The target was a DUF2829 domain-containing protein from Bacteroidales.

Target sequence: MTKSEALKAMQEGQKVTHRFFTSHEWMTIENGKILFEDGGTCTISDFFHFRSDSIWENGWELYTNTNNHGNK

Starting nanobody, numbered sequentially along the chain: QVQLQESGGGLVQPGGSLRLSCAASGFTFSDYRMRWYRQAPGEEREFVAFISRRGDRTNYADSVKGRFTISRDNGKNTLYLQMNSLKPEDTAVYFCVARDSVGQNSWGQGTQVTVSS

Predicted complex (target, then binder):
């Protein structure tokens, strides 16, 4: 997915990951801000300010929740 | 600037226990969400455990839940991992990770844990 496609998916409430994310890492958009898998938040602008290299324009994909057998 | 140094790894028999420590310097430790990751030979790095800045929220990979306990002492700038009931599949290099407000990770050098009879 492209960055634009990932942003659209997140604005629709879907979780995304990137090829440079580690396992378990995802993000989405809630209330106009990035929300990470650990509950942290930042602005969309701040997230991409530190990720301006062209590698961040692509390499996005939908995060598929594996069912954790421990039931949260 | 972010400096993380793991210690406490070693060789242990199955069913044994180890406690890992991660000494942090060069940043305000209490402002960072902290994690343990591990990597076995030939494998990708795997999430192990998470702890919030204040230590009031934790999360674990299913493979370690009930056996491992992450904790932190913000007064000593130290992150811990208590590992009980160790299994051969827990054999890996264990990494301390500091995560900033924009989701960037800073990694320690790792400490080897080997579980073998």
């Amino acid at each position: 997915m492209t960055k634009s496609e990932a942003l659209k998916a997140m604005q629709e409430g879907q979780k995304v990951t990137h090829r440079f994310f580690t396992s378990h890492e995802w993000m989405t958009i809630e209330n106009g801000k990035i929300l990470f898998e650990d509950g942290g938040t930042c602005t969309i602008s701040d997230f991409f300010h530190f990720r301006s290299d062209s590698i961040w324009e692509n390499g996005w994909e939908l995060y598929t929740n594996t069912n954790n057998h421990g039931n949260k | 600037q972010v400096q993380l140094q793991e210690s406490g790894g070693g060789l242990v028999q199955p069913g044994g226990s180890l406690r890992l420590s991660c000494a942090a310097s060069g940043f305000t430790f209490s402002d960072y969400r902290m994690r343990w990751y591990r990597q076995a030979p030939g494998e990708e790095r795997e999430f192990v455990a998470f702890i919030s800045r204040r230590g009031d929220r934790t999360n674990y990979a299913d493979s370690v839940k009930g056996r491992f306990t992450i904790s932190r002492d913000n007064g000593k700038n130290t992150l811990y991992l208590q590992m009980n009931s160790l299994k051969p599949e827990d054999t890996a290099v264990y990494f301390c990770v500091a995560r900033d407000s924009v989701g960037q990770n800073s990694w320690g050098q790792g400490t080897q844990v080997t579980v073998s009879s």

All structures here were computed, and every effect on binding was judged from a predicted interface rather than measured.

The first trial changed the nanobody's Phe50 to Leu and Arg99 to Leu. Phe50, in CDR2, had rested against the target's Asp38, while Arg99, in CDR3, had formed salt bridges with the target's Glu25, Glu37 and Asp38. The variant was predicted to bind much more weakly, and no reliable bound arrangement emerged. Losing a positive charge beside this acidic cluster was a likely cause, though the lost ring may also have mattered.

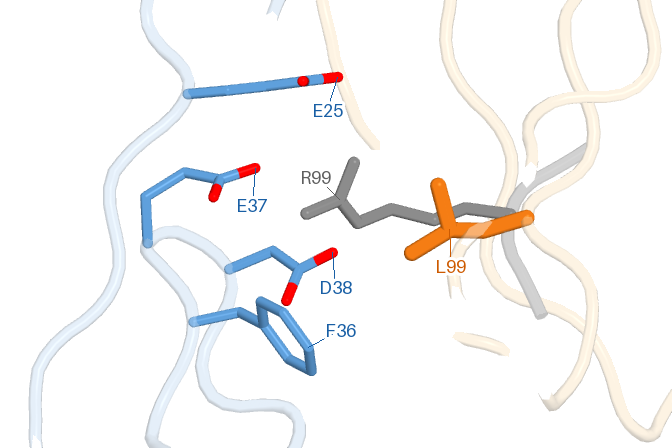
Arg99 to Leu, superposed on the parent pose, with the old side chain in gray, the new in orange and the target's Glu25, Phe36, Glu37 and Asp38 in blue. These views use one predicted model apiece and draw its polar contacts as dashes; a bond that most other predictions lack is treated as absent in the text.

The second trial paired the nanobody's Phe50 to Val with Ser101 to Asn. Phe50 had lain on the target's Asp38, and Ser101, in CDR3, had only grazed its Phe36, Thr41 and Cys42. The prediction was for weaker binding. Asn101 stayed just as peripheral, but Val50 made no lasting contact, the nanobody shifted, and its framework Phe47 lost a backbone hydrogen bond to the target's Ser23. Valine was probably too short to reach Asp38.

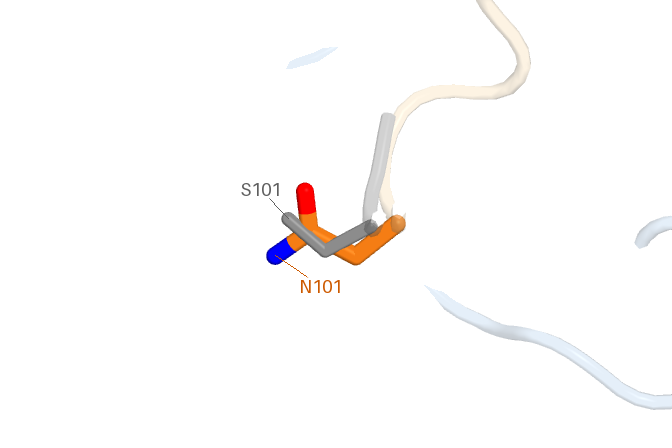
Ser101 to Asn, with no target residue near enough to be drawn.

Next came Arg35 to Asp and Val102 to Glu. Arg35, in CDR1, had paired with the target's Glu25, Glu37 and Asp38. Val102, in CDR3, had nestled against the target's Cys42, Asp46 and Phe50, with a backbone hydrogen bond to its Arg51. Predicted binding was far weaker, and the nanobody could not be placed with confidence. Either mutation could have been responsible, since one set an acid among acids and the other brought charge to a partly hydrophobic patch.

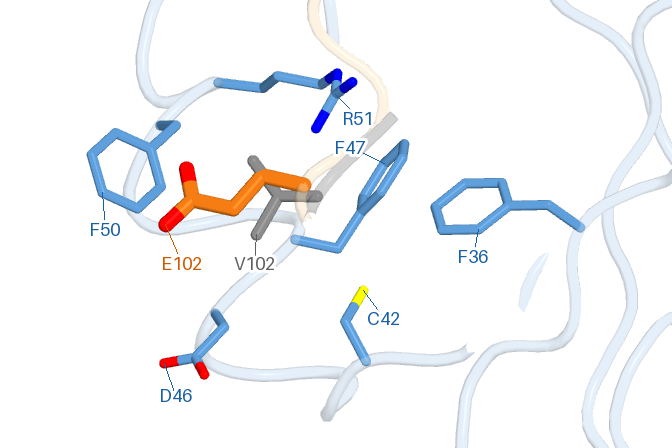
Val102 to Glu, superposed on the parent pose, near the target's Cys42, Asp46, Phe50 and Arg51.

The fourth trial changed the nanobody's Phe50 to Ile and Gly103 to Thr. The ring had touched the target's Asp38, and the CDR3 glycine had hydrogen-bonded through its backbone to the target's Arg51. This design was predicted to bind much more weakly and had no dependable pose. Glycine permits backbone angles that branched residues resist, so threonine may have distorted the loop, although its effect could not be separated from that of isoleucine.

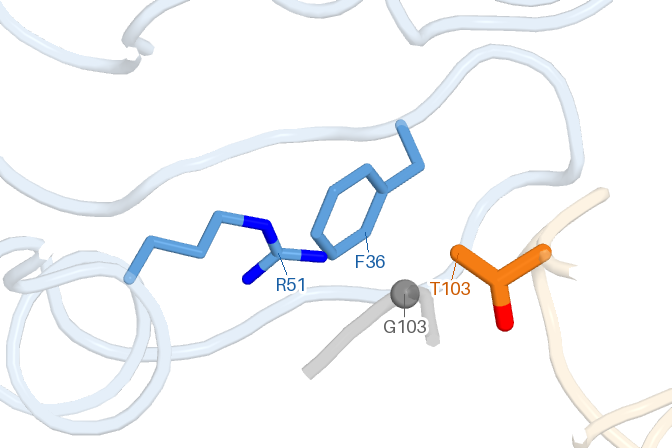
Gly103 to Thr, superposed on the parent pose, beside the target's Phe36 and Arg51.

In the fifth trial the only mutation was Val102 to Asn, at the residue seated against the target's Cys42, Asp46 and Phe50. That was enough for a much weaker predicted interaction, with no well-defined complex. Asparagine is close to valine in size, but its amide needs hydrogen-bond partners, which the cysteine and phenylalanine probably supplied poorly.

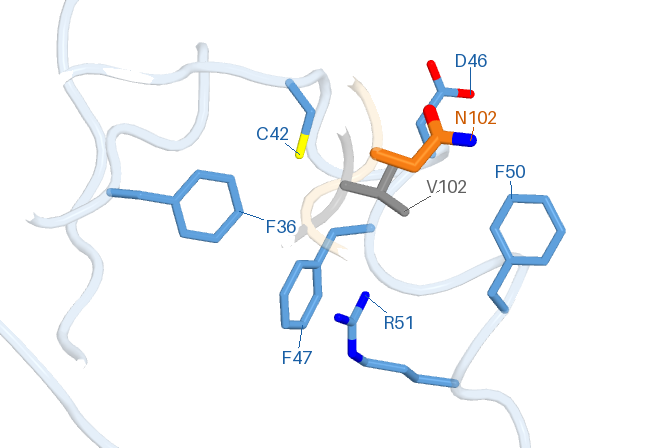
Val102 to Asn among the target's Phe36, Cys42, Asp46, Phe47, Phe50 and Arg51.

The sixth trial combined Arg35 to Lys with Gly103 to His, altering a partner of the target's acidic cluster and the residue whose backbone bonded to its Arg51. The pair was predicted to bind more weakly, and its placement was uncertain. Lysine kept the charge but lacked arginine's broad hydrogen-bonding group, while histidine added bulk where there had been no side chain. Either could have unsettled the interface.

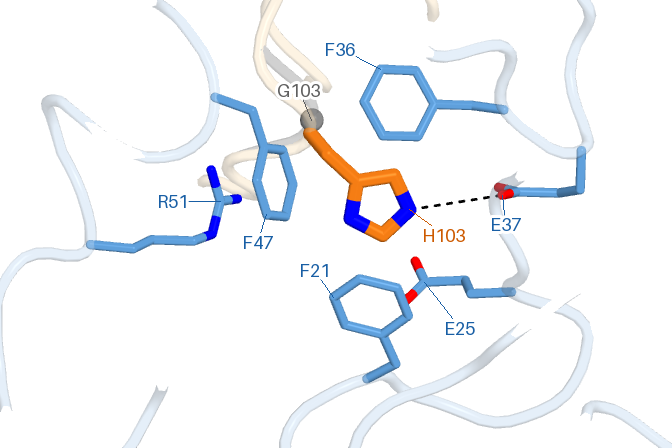
Gly103 to His near the target's Phe21, Glu25, Phe36, Glu37 and Arg51.

The seventh trial made Arg54 to Gly and Val102 to Ala. Arg54, in CDR2, had no persistent contact, whereas Val102 had sat against the target's Cys42, Asp46 and Phe50. Binding was predicted to be far weaker, with no trustworthy pose. Trimming the valine seemed the likelier cause, because it removed surface that had actually met the target.

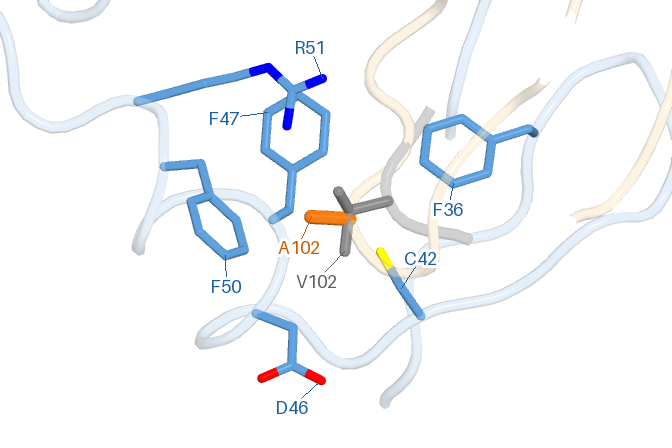
Val102 to Ala facing the target's Cys42, Asp46, Phe50 and Arg51.

Neighboring CDR3 residues changed in the eighth trial, Gly103 to Val and Gln104 to Arg. The glycine had bonded to the target's Arg51, and the glutamine had brushed its Phe50 and Arg51. The variant was predicted to bind much more weakly and did not dock convincingly. Valine may have strained the loop, and the new arginine may have been repelled by Arg51.

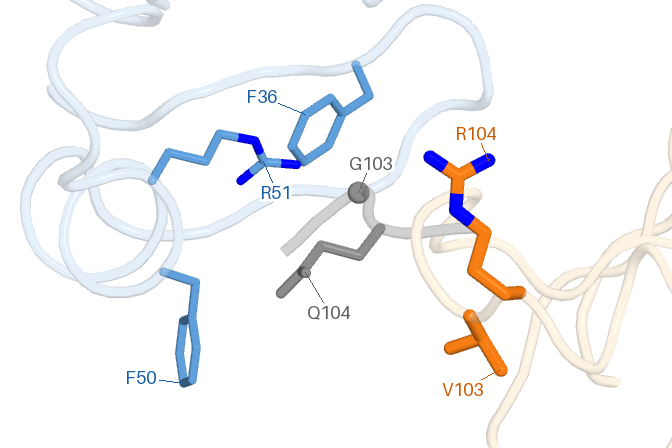
Gly103 to Val and Gln104 to Arg, superposed on the parent pose, by the target's Phe36, Phe50 and Arg51.

The ninth trial joined the nanobody's Phe50 to Leu with Arg99 to Gly, replacing the ring on the target's Asp38 and the charge facing its Glu25, Glu37 and Asp38. Much weaker binding was predicted, again without a settled pose. Glycine fared as leucine had at position 99, which fitted a need for positive charge, but both variants also carried Leu50.

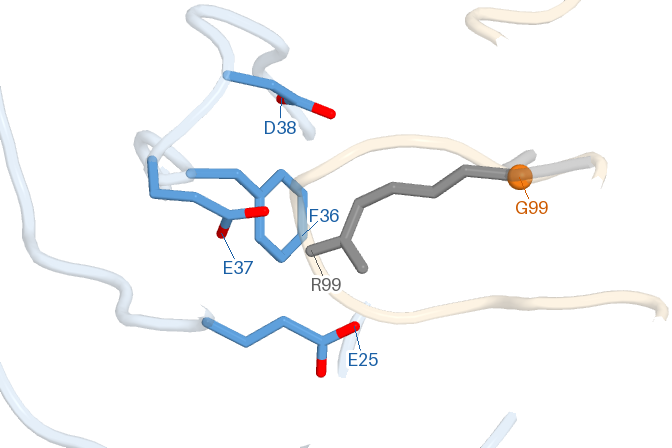
Arg99 to Gly, superposed on the parent pose, opposite the target's Glu25, Phe36, Glu37 and Asp38.

In the tenth trial, Val102 to Ala accompanied Gln104 to Pro. The valine had fitted against the target's Cys42, Asp46 and Phe50, and the glutamine had made only glancing contact with its Phe50 and Arg51. This combination was predicted to bind far more weakly, leaving the complex poorly defined. Besides the lost valine packing, proline could have restricted the backbone next to the hydrogen bonds with Arg51.

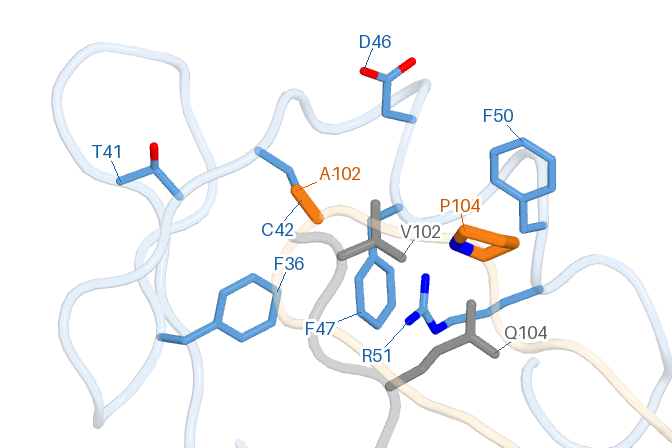
Val102 to Ala and Gln104 to Pro near the target's Cys42, Asp46, Phe50 and Arg51.

The eleventh trial changed only the nanobody's Phe50 to Arg, where the ring had leaned on the target's Asp38. It was predicted to bind more tightly and became the parent sequence. Arg50 lay against both Glu37 and Asp38 and hydrogen-bonded to the backbone of Glu37. No salt bridge appeared, so the gain probably came from longer reach and the new hydrogen bond, perhaps helped by the acidic surroundings.

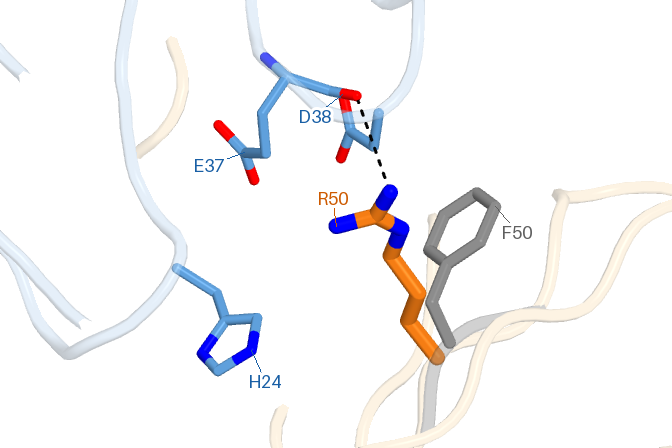
The nanobody's Phe50 to Arg beside the target's His24, Glu37 and Asp38.

On that background, the twelfth trial made Val102 to Ala alone, shortening the side chain that met the target's Cys42, Asp46 and Phe50. The result was much weaker predicted binding and no credible pose. Alanine was still nonpolar, so this patch apparently needed filling as well. The mutation could by itself have accounted for the seventh and tenth trials.

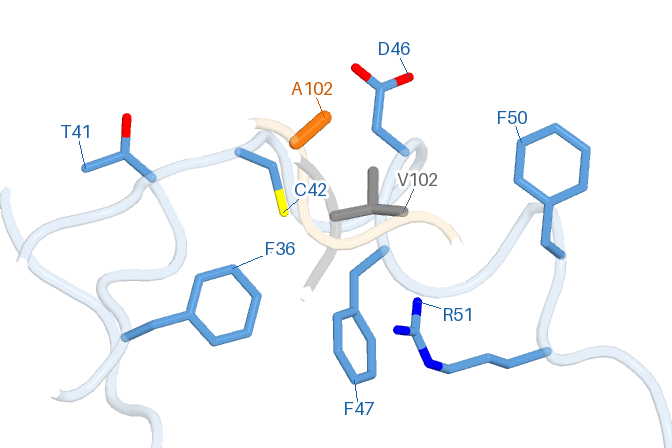
Val102 to Ala among the target's Phe36, Thr41, Cys42, Asp46, Phe50 and Arg51.

The thirteenth trial brought together Arg99 to His and Val102 to Thr, at the residues facing the target's acidic cluster and its Cys42 and Phe50 patch, respectively. The design was predicted to bind far more weakly than the parent sequence, and its position was unresolved. Histidine is short and mostly neutral, while threonine keeps valine's shape but swaps a methyl for a hydroxyl. Both were plausible liabilities.

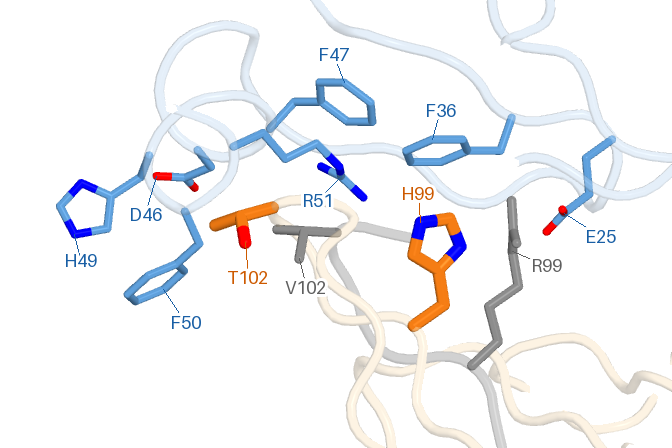
Val102 to Thr and Arg99 to His with the target's Glu25, Phe36, Asp46, Phe50 and Arg51.

The fourteenth trial changed Arg50 to Phe and Arg53 to Asp, both in CDR2. Arg50 had engaged the target's Glu37 and Asp38, while Arg53 had no stable partner. Binding was predicted to weaken. The restored ring touched only Asp38, and Asp53 stayed clear of the target, although the nanobody's Arg57 gained a hydrogen bond to the Asp38 backbone. Undoing the earlier gain at position 50 was the simplest explanation, but the charge reversal may have contributed.

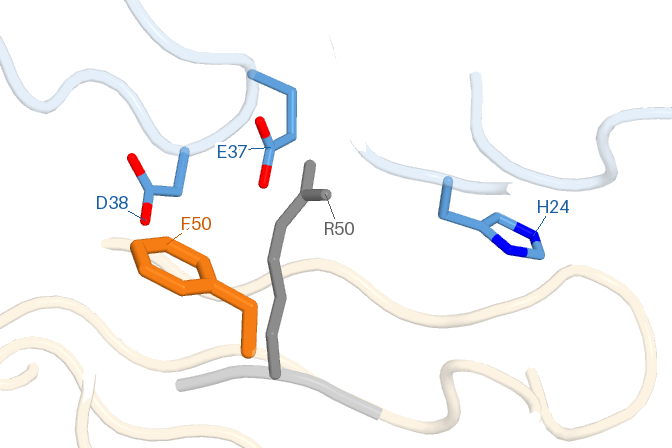
Arg50 to Phe next to the target's His24, Glu37 and Asp38.

The fifteenth trial introduced Asn59 to Glu and Arg99 to Lys. Asn59, in CDR2, had made no consistent contact, and Arg99 had bridged to the target's Glu25, Glu37 and Asp38. Tighter binding was predicted, and both mutations passed into the parent sequence. Glu59 lay against the target's His24 and hydrogen-bonded to it. Lys99 gave up Asp38 but kept the salt bridges to Glu25 and Glu37 and touched the target's Phe36. Unlike leucine, glycine or histidine, lysine preserved a long, positive side chain, though the gain could have come from either mutation.

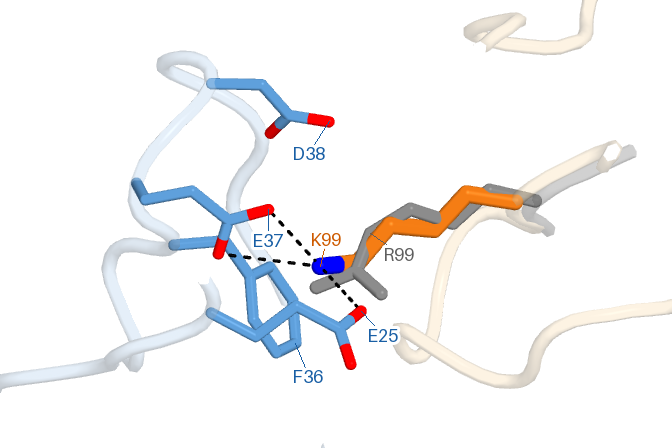
Arg99 to Lys with the target's Glu25, Phe36, Glu37 and Asp38.

The sixteenth trial changed Arg50 to Trp and Asn105 to Leu. In this parent sequence, Arg50 had simply rested on the target's Asp38, and Asn105, in CDR3, had hydrogen-bonded to its Glu25. The variant was predicted to bind more tightly, and both mutations were kept. Trp50 stayed on Asp38, while Leu105 traded the hydrogen bond for contact with the target's Thr22, which the framework Tyr37 and Trp107 also touched. A broader ring and added nonpolar packing may each have helped, but neither was tested alone.

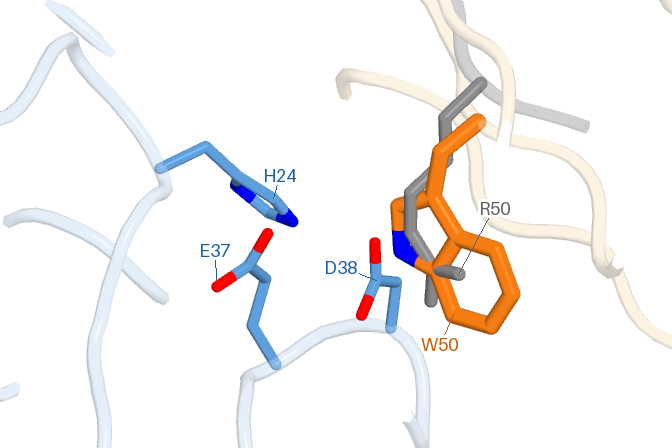
Arg50 to Trp alongside the target's His24, Glu37 and Asp38.

The best design overall thus carried Phe50 to Trp, Asn59 to Glu, Arg99 to Lys and Asn105 to Leu. It had a confidently modelled interface and was predicted to bind much more tightly than the starting nanobody.

Final sequence: QVQLQESGGGLVQPGGSLRLSCAASGFTFSDYRMRWYRQAPGEEREFVAWISRRGDRTEYADSVKGRFTISRDNGKNTLYLQMNSLKPEDTAVYFCVAKDSVGQLSWGQGTQVTVSS

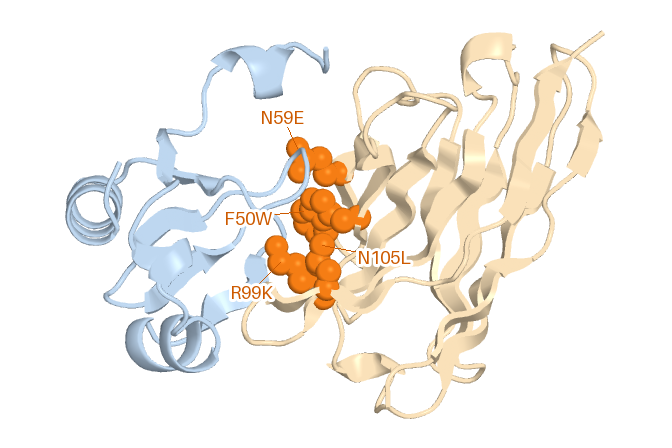
The whole final complex, with the target in pale blue, the nanobody in pale orange and the side chains changed from the start as orange spheres.

For this target, the predictions favored long, positive side chains facing Glu25, Glu37 and Asp38, supplied by the nanobody's Arg33, Arg35 and Lys99. They also favored Val102 against the target's Cys42, Asp46 and Phe50, followed by Gly103, with both backbones bonded to its Arg51. Position 50 did best with a large, flat-ended side chain, arginine or tryptophan, over Asp38. Around the target's Thr22, Ser23 and His24, the nanobody's unchanged Tyr37, Phe47 and Trp107 were joined by a hydrogen-bonding Glu59 and a nonpolar Leu105.

The clearest thing to avoid was a smaller or polar residue at position 102. On the less direct evidence of paired mutations, the predictions also disfavored replacing Arg35, removing the charge at 99, adding a side chain at 103, or putting valine, leucine or isoleucine at 50.